# Mutating a minibinder against an ATP-dependent zinc protease

Target, an ATP-dependent zinc protease: MTQSNTLGWYEWVSLPELGLPAIKAKVDTGARTSCLHTYRVEPFNRDGEPWIRFHVHPLQHNSDTSICCEAKVKEQRQVRDSGGHTTLRYVIETTISLGTLLHQVEITLTARDDMQFRMLLGRTSIPRGCVVDPHRSRLMSGKPASKKKSKKAES

Starting binder: QDEEDESDDRYEEEFLVIIELMNAMEEVLKKAEKSGNKELYKIIKKIIFIARIDLFKEFLQLMKQQ

A model of the two together, with the target as the first chain:
């Protein structure tokens, strides 16, 4: 029995406008804005507008798989890290797909080199009426209605 | 906790195939944009957006077969 408004403490999400098919996002209710761990960040100009090219490792503990994304820069924002240092980070706007949810969110880009989840889902990315279950994972993203087929259907 | 340290290496083969398809869709989108035909670009962009969402759903199904 899966509740359609309940997120686990992490979920698989997609960022379809970025061409990012799937990435694990840990729910971080202590943060207002979602963040995406990126590397090889390259700002550029397109038609007089600021854009950014960046790379993501979407699979946990895997550095062999990389996806190159481009997005328009919405703004640059000062963000304070856990060490008390402020850094200027790019902010993009893009669509998130998460279970039945499909909506536009802001995401900050971070170049931290930790090996944790490559995306954190902040409060502004969680629509009203959703709740978070801190004891379970992949409630929206991991239990489609179909099933598990062990493929034992011999004779 | 233990899930936080979990490796996703077991999904890499399927993920690489999906990434290849995503890249092919991106190349088509770029060609549509370069054509200068705004209506074609709009149609292709919409189709690719929907296809990427459906591809995500199929990837989730593949993961459950682990």

All structures are computed, and every statement about binding is a prediction drawn from a modeled interface, not a measurement.

## 1. E4->Q/D5->M/F56->K

Binder loop residue E4 forms a salt bridge with target K26, and D5 makes a backbone hydrogen bond to target H61. F56, on the binder's second helix, rests against target W12, V13, S14, A22 and S97.

Predicted affinity for this variant drops sharply, and no reliable pose emerges. Losing a salt bridge or putting charge in place of a packed ring could be responsible.

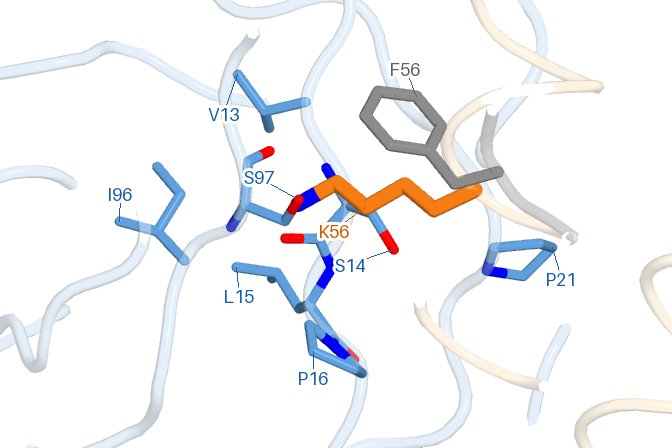
F56->K overlaid on the earlier pose near target V13, S14 and S97, with the old side chain gray, the new one orange and target residues blue. The close-ups each come from a single predicted structure, whose polar contacts are dashed; some don't hold up in repeat predictions, and the text doesn't count them.

## 2. E4->D/R52->K/F56->L

The binder's E4 and F56 change again, along with second-helix R52, which touches target P16 and G19 and hydrogen-bonds to the P16 backbone.

With these mutations in place, the binder plausibly binds much worse than the starting design, and its placement is uncertain. Each keeps its charge or hydrophobic character, so reach and shape may matter too.

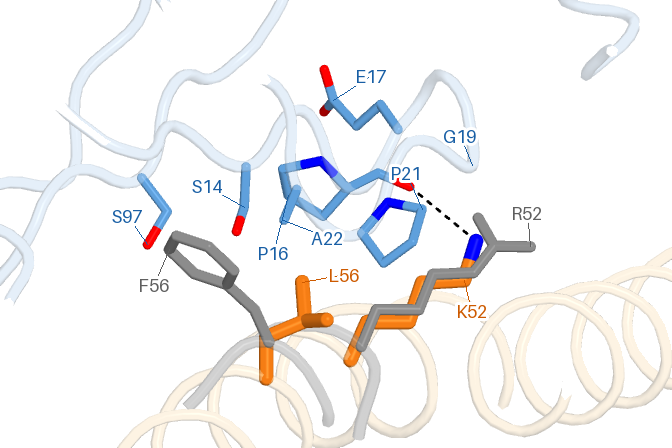
F56->L and R52->K near target S14, P16 and G19.

## 3. E12->H

On the binder's first helix, E12 touches target L59 and hydrogen-bonds to N62 and T65, close to the like-charged D64.

The modeled complex suggests that E12->H loosens binding. Histidine only grazes those partners, and binder E3 loses its hold on target W9, Y10 and S137. Any relief of charge repulsion apparently fails to cover these losses.

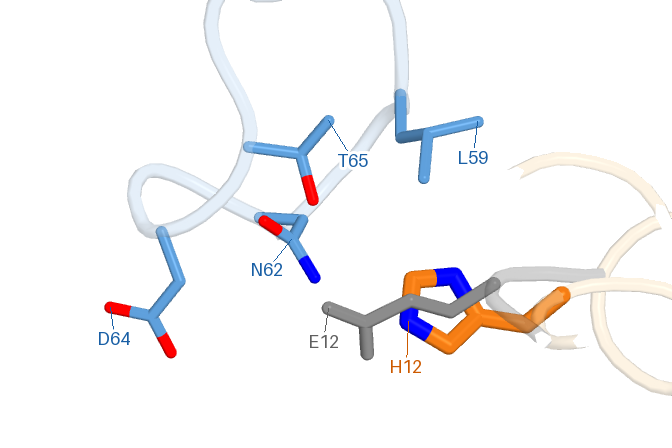
E12->H near target L59, N62, D64 and T65.

## 4. E3->R/F56->R/K64->E

Binder loop residue E3 lies against target W9 and Y10 and hydrogen-bonds to S137. On the second helix, F56 covers the patch around target V13, and K64 hydrogen-bonds to the target G142 backbone.

Predicted binding is far down against the starting design, with no trustworthy pose. Two charge reversals accompany the loss of a ring, so the cause cannot be isolated.

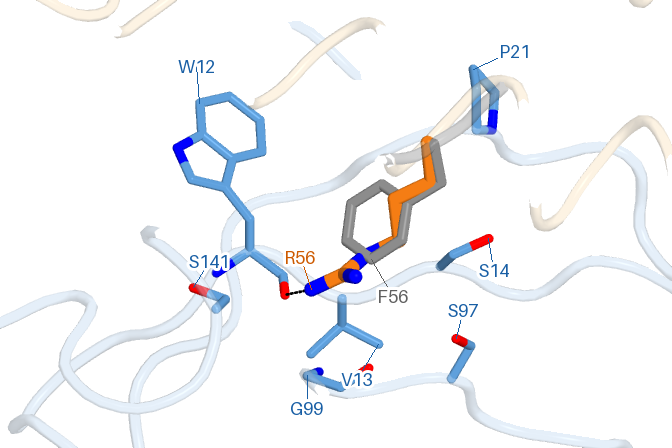
F56->R near target W12, V13, S14 and S97.

## 5. D8->F/D9->E/M63->H

Binder D8, just before the first helix, forms a salt bridge with target K24, touches W12 and L59, and hydrogen-bonds to the Q60 backbone through both side chain and backbone. Binder D9 hydrogen-bonds to target N62, and second-helix M63 touches target W12.

Binding is expected to decrease greatly. The pose shifts, F8 keeps only its packing on target W12 and L59, and E9 and H63 make little contact. The lost polar anchors are a likely cause.

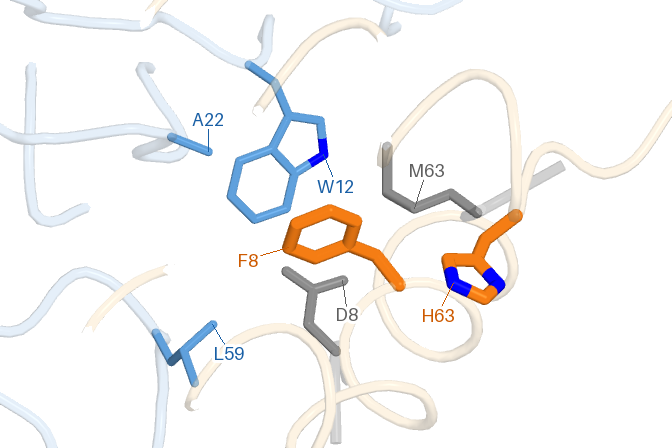
D8->F and M63->H near target W12, A22 and L59, with the old binder overlaid on the new pose.

## 6. F59->I

F59, on the binder's second helix, sits against target W12 and A22.

The modeled complex is far less tight than the starting one. Isoleucine only brushes target P21, the pose moves, and binder E4 loses its salt bridge to target K26. A shorter, branched side chain probably cannot fill the ring's space.

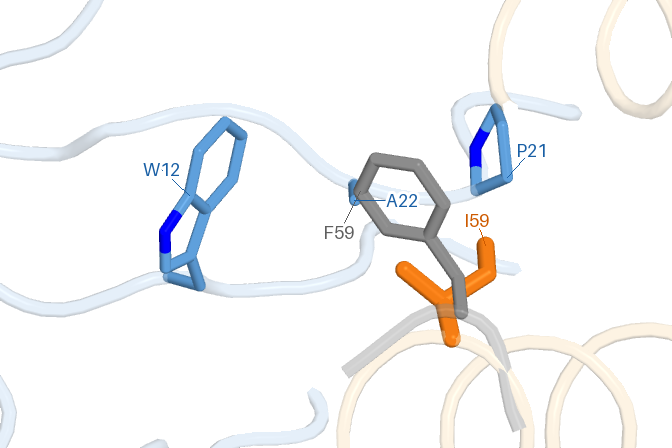
F59->I near target W12, P21 and A22.

## 7. D8->E

This mutation lengthens the binder aspartate linking target K24 and Q60 by one methylene.

Predicted affinity falls steeply. The salt bridge survives, but the hydrogen bonds to target Q60 and the packing on W12 and L59 disappear. Charge alone seems insufficient here.

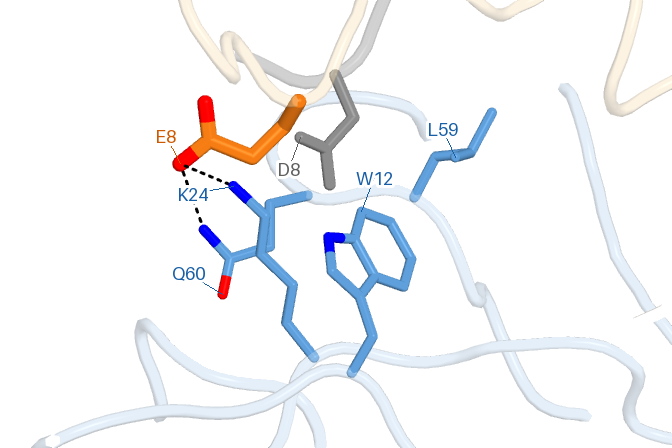
D8->E near target W12, K24, L59 and Q60.

## 8. D8->S/E12->A/R52->H

Binder D8 holds target K24 and Q60, E12 bonds to target N62 and T65, and R52 bonds to the target P16 backbone.

This variant plausibly binds much worse. In a shifted pose, S8 and A12 hardly reach the target, while H52 hydrogen-bonds to target S14 and the L20 backbone. Removing both carboxylates may outweigh those new bonds.

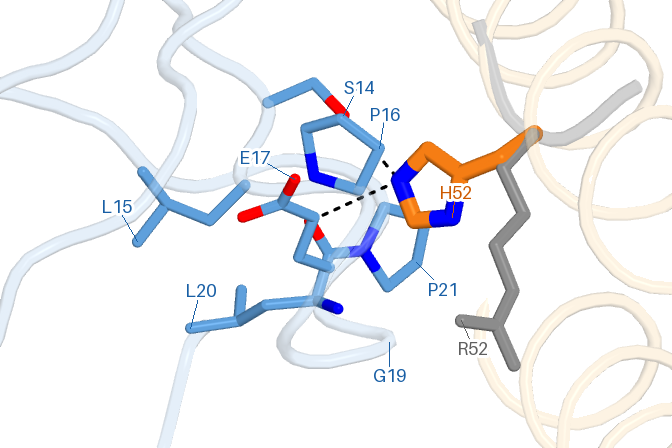
R52->H near target S14, P16, G19, L20 and P21.

## 9. F15->Y

F15, on the binder's first helix, nestles among target P21, A22, P58, L59, T65 and I67.

The model suggests that F15->Y tightens binding, and this variant becomes the best design so far. Tyrosine keeps all that packing and adds a hydrogen bond to the target A22 backbone. Its hydroxyl likely satisfies a polar group in this largely nonpolar pocket.

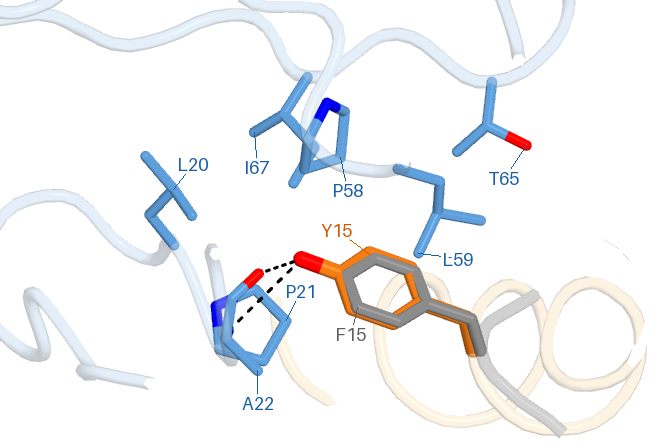
F15->Y among target P21, A22, P58, L59, T65 and I67.

## 10. D8->F

With Y15 carried forward, phenylalanine alone replaces the binder aspartate that engages target K24 and Q60.

Predicted binding is far down against the best design so far. The ring touches target W12 and L59, but the salt bridge and Q60 bonds vanish, as does binder D9's bond to target N62. Nonpolar bulk appears a poor substitute for this network.

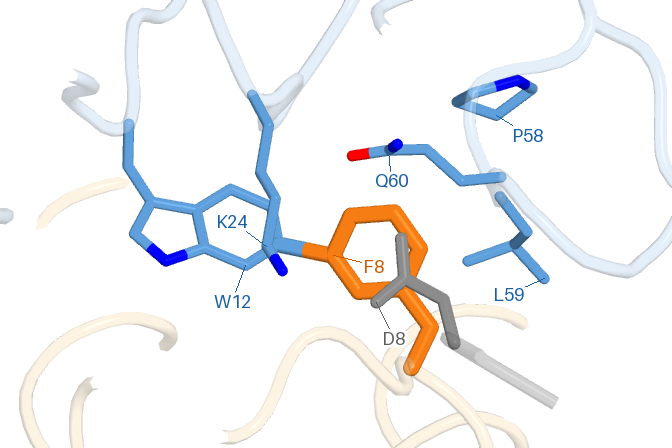
D8->F near target W12, K24, L59 and Q60.

## 11. D8->E/M22->I/F56->H

Binder D8 ties together target K24 and Q60, first-helix M22 touches target G19 and P21, and F56 spans target W12, V13, S14, A22 and S97.

Binding is expected to decrease relative to the best design so far. E8 keeps most of aspartate's contacts this time, except the backbone-to-backbone bond with target Q60, which may explain a milder loss than in variant 7. I22 packs as methionine did. H56 hydrogen-bonds to the target P21 backbone but leaves A22 and S97.

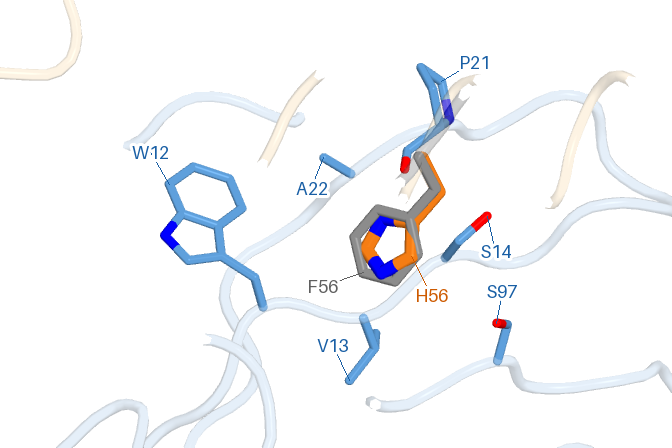
F56->H near target W12, V13, S14 and P21.

## 12. Q1->N

Q1, at the binder's N-terminus, has no lasting contact with the target.

The modeled complex is about as tight as that of the best design so far, and the mutation is not kept. Asparagine also makes no lasting contact, which probably explains the indifference.

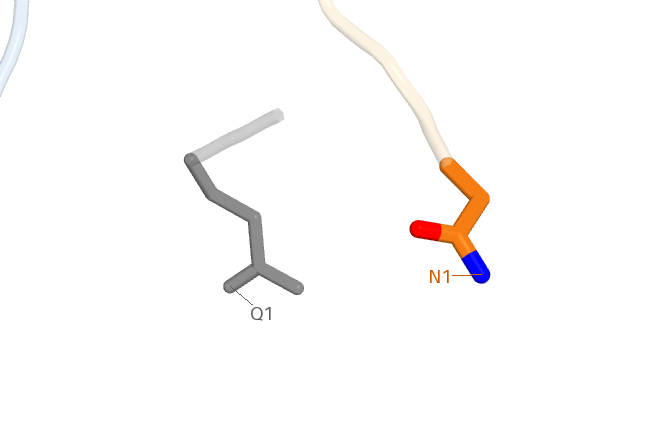
Q1->N, with the old binder overlaid on the new pose and no target residue near enough to draw.

## 13. D8->Y

Tyrosine replaces binder D8, the partner of target K24 and Q60.

Predicted affinity goes down heavily. Y8 touches target W12, K24 and L59 and makes a hydrogen bond to the Q60 backbone, but the salt bridge and backbone-to-backbone bond are gone. A hydroxyl seemingly cannot stand in for the compact carboxylate.

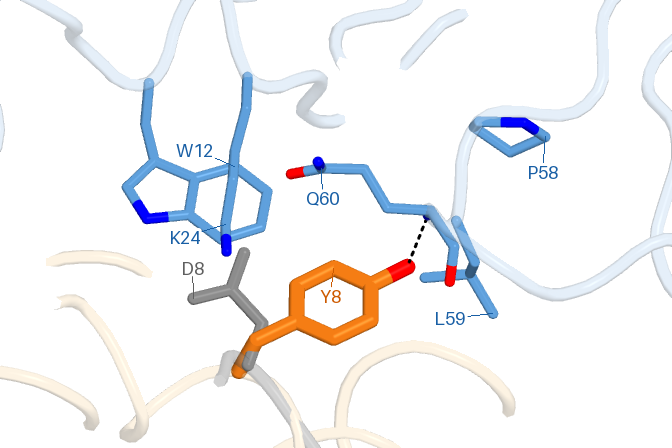
D8->Y near target W12, K24, L59 and Q60, with the old binder overlaid on the new pose.

## 14. F56->R

Arginine alone replaces the binder ring lying over target W12, V13, S14, A22 and S97.

With F56->R in place, the binder plausibly binds far worse and has no dependable pose. This mutation could by itself account for variant 4, probably because a flexible, charged side chain suits this uncharged patch poorly.

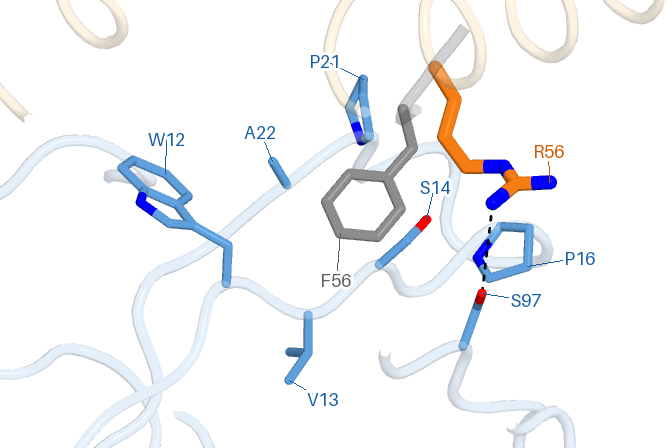
F56->R near target W12, V13, S14, A22 and S97.

## 15. F56->P

Proline replaces the same binder ring over target W12, V13 and S14.

The modeled complex suggests much looser binding. P56 reaches only target S14 and P21, and binder F49 loses target L102. Proline covers less surface and may also strain the helix.

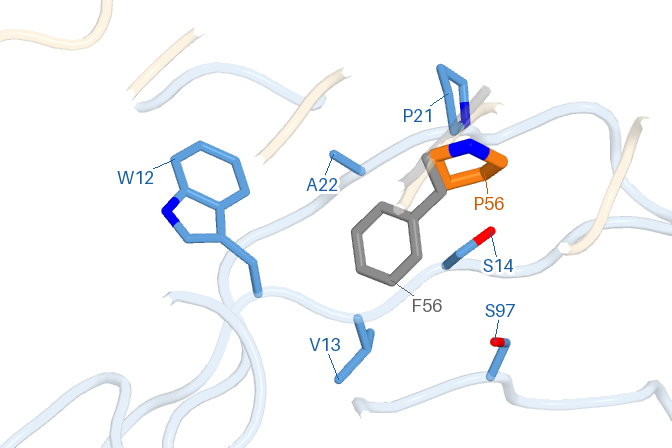
F56->P near target W12, S14 and P21.

## 16. I19->L/F56->Y/K64->R

Binder I19, on the first helix, touches target I67. F56 occupies the patch around target V13, and K64 now touches only target P144.

Predicted binding is roughly flat against the best design so far, which stays unchanged. L19 adds target P21, Y56 hydrogen-bonds to the target W12 and G99 backbones, and R64 bonds to those of G142 and K143. A large aromatic ring at 56 appears tolerated, but the contacts do not explain why the extra bonds bring no gain.

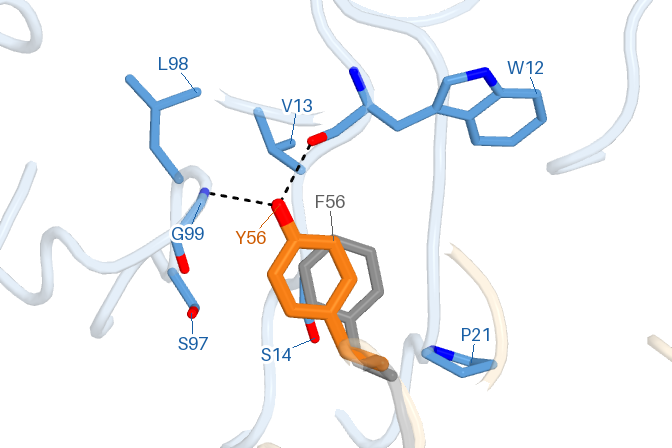
F56->Y near target W12, V13, S14, S97 and G99.

## 17. L16->N/M22->I/A51->I

On the binder's first helix, L16 grazes target T65, and M22 touches target G19 and P21. Second-helix A51 has no persistent target contact.

Binding is expected to increase relative to the best design so far, and all three mutations are kept. N16 hydrogen-bonds to target T65, while binder E12 gives up its bond there. I22 preserves the packing, and I51 stays off the interface. The new bond or altered packing within the binder may help, but no mutation can be credited alone.

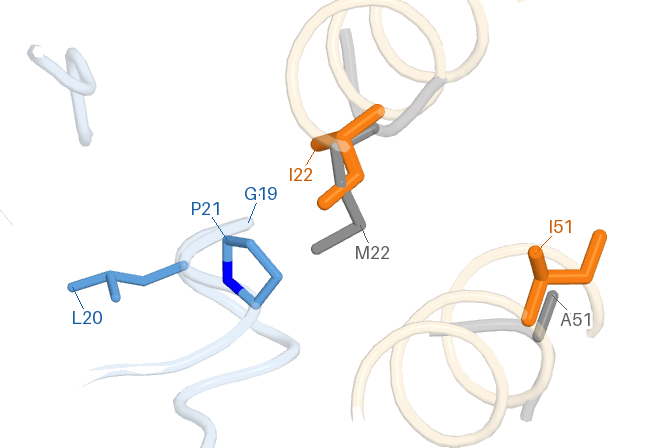
M22->I and A51->I, with target G19, L20 and P21.

## What the predictions favor

The best design overall carries F15->Y/L16->N/M22->I/A51->I. Its interface is confidently modeled, and it is predicted to bind far better than the start.

Sequence: QDEEDESDDRYEEEYNVIIELINAMEEVLKKAEKSGNKELYKIIKKIIFIIRIDLFKEFLQLMKQQ

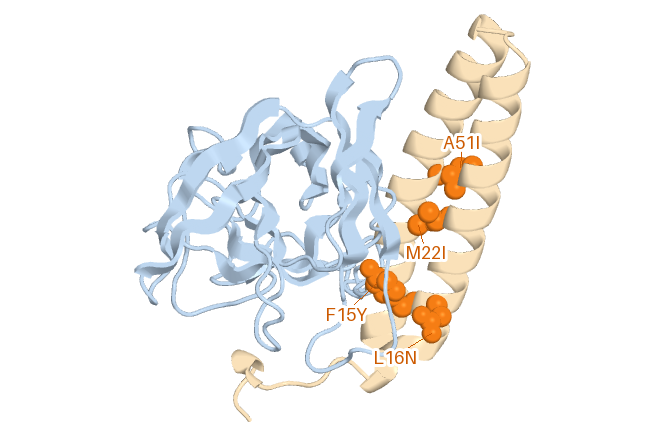
The final complex, with the target pale blue, the binder pale orange and side chains that differ from the start as orange spheres.

The predictions favor a short acid at binder position 8, pairing with target K24 and bonding to the Q60 backbone. They prefer tyrosine at 15, filling the pocket and bonding to the target A22 backbone. Position 56 suits phenylalanine, or possibly tyrosine, over target W12, V13 and S14, and 59 suits phenylalanine against target W12 and A22.

Around these anchors, glutamate is preferred to histidine at binder position 12, beside target N62, while asparagine at 16 and isoleucine at 22 are compatible. Binder F49 and I53 pack against target P16 and L102 but remain untested.

The predictions argue against lengthening or neutralizing binder D8, placing positive charge or proline at 56, and shrinking F59.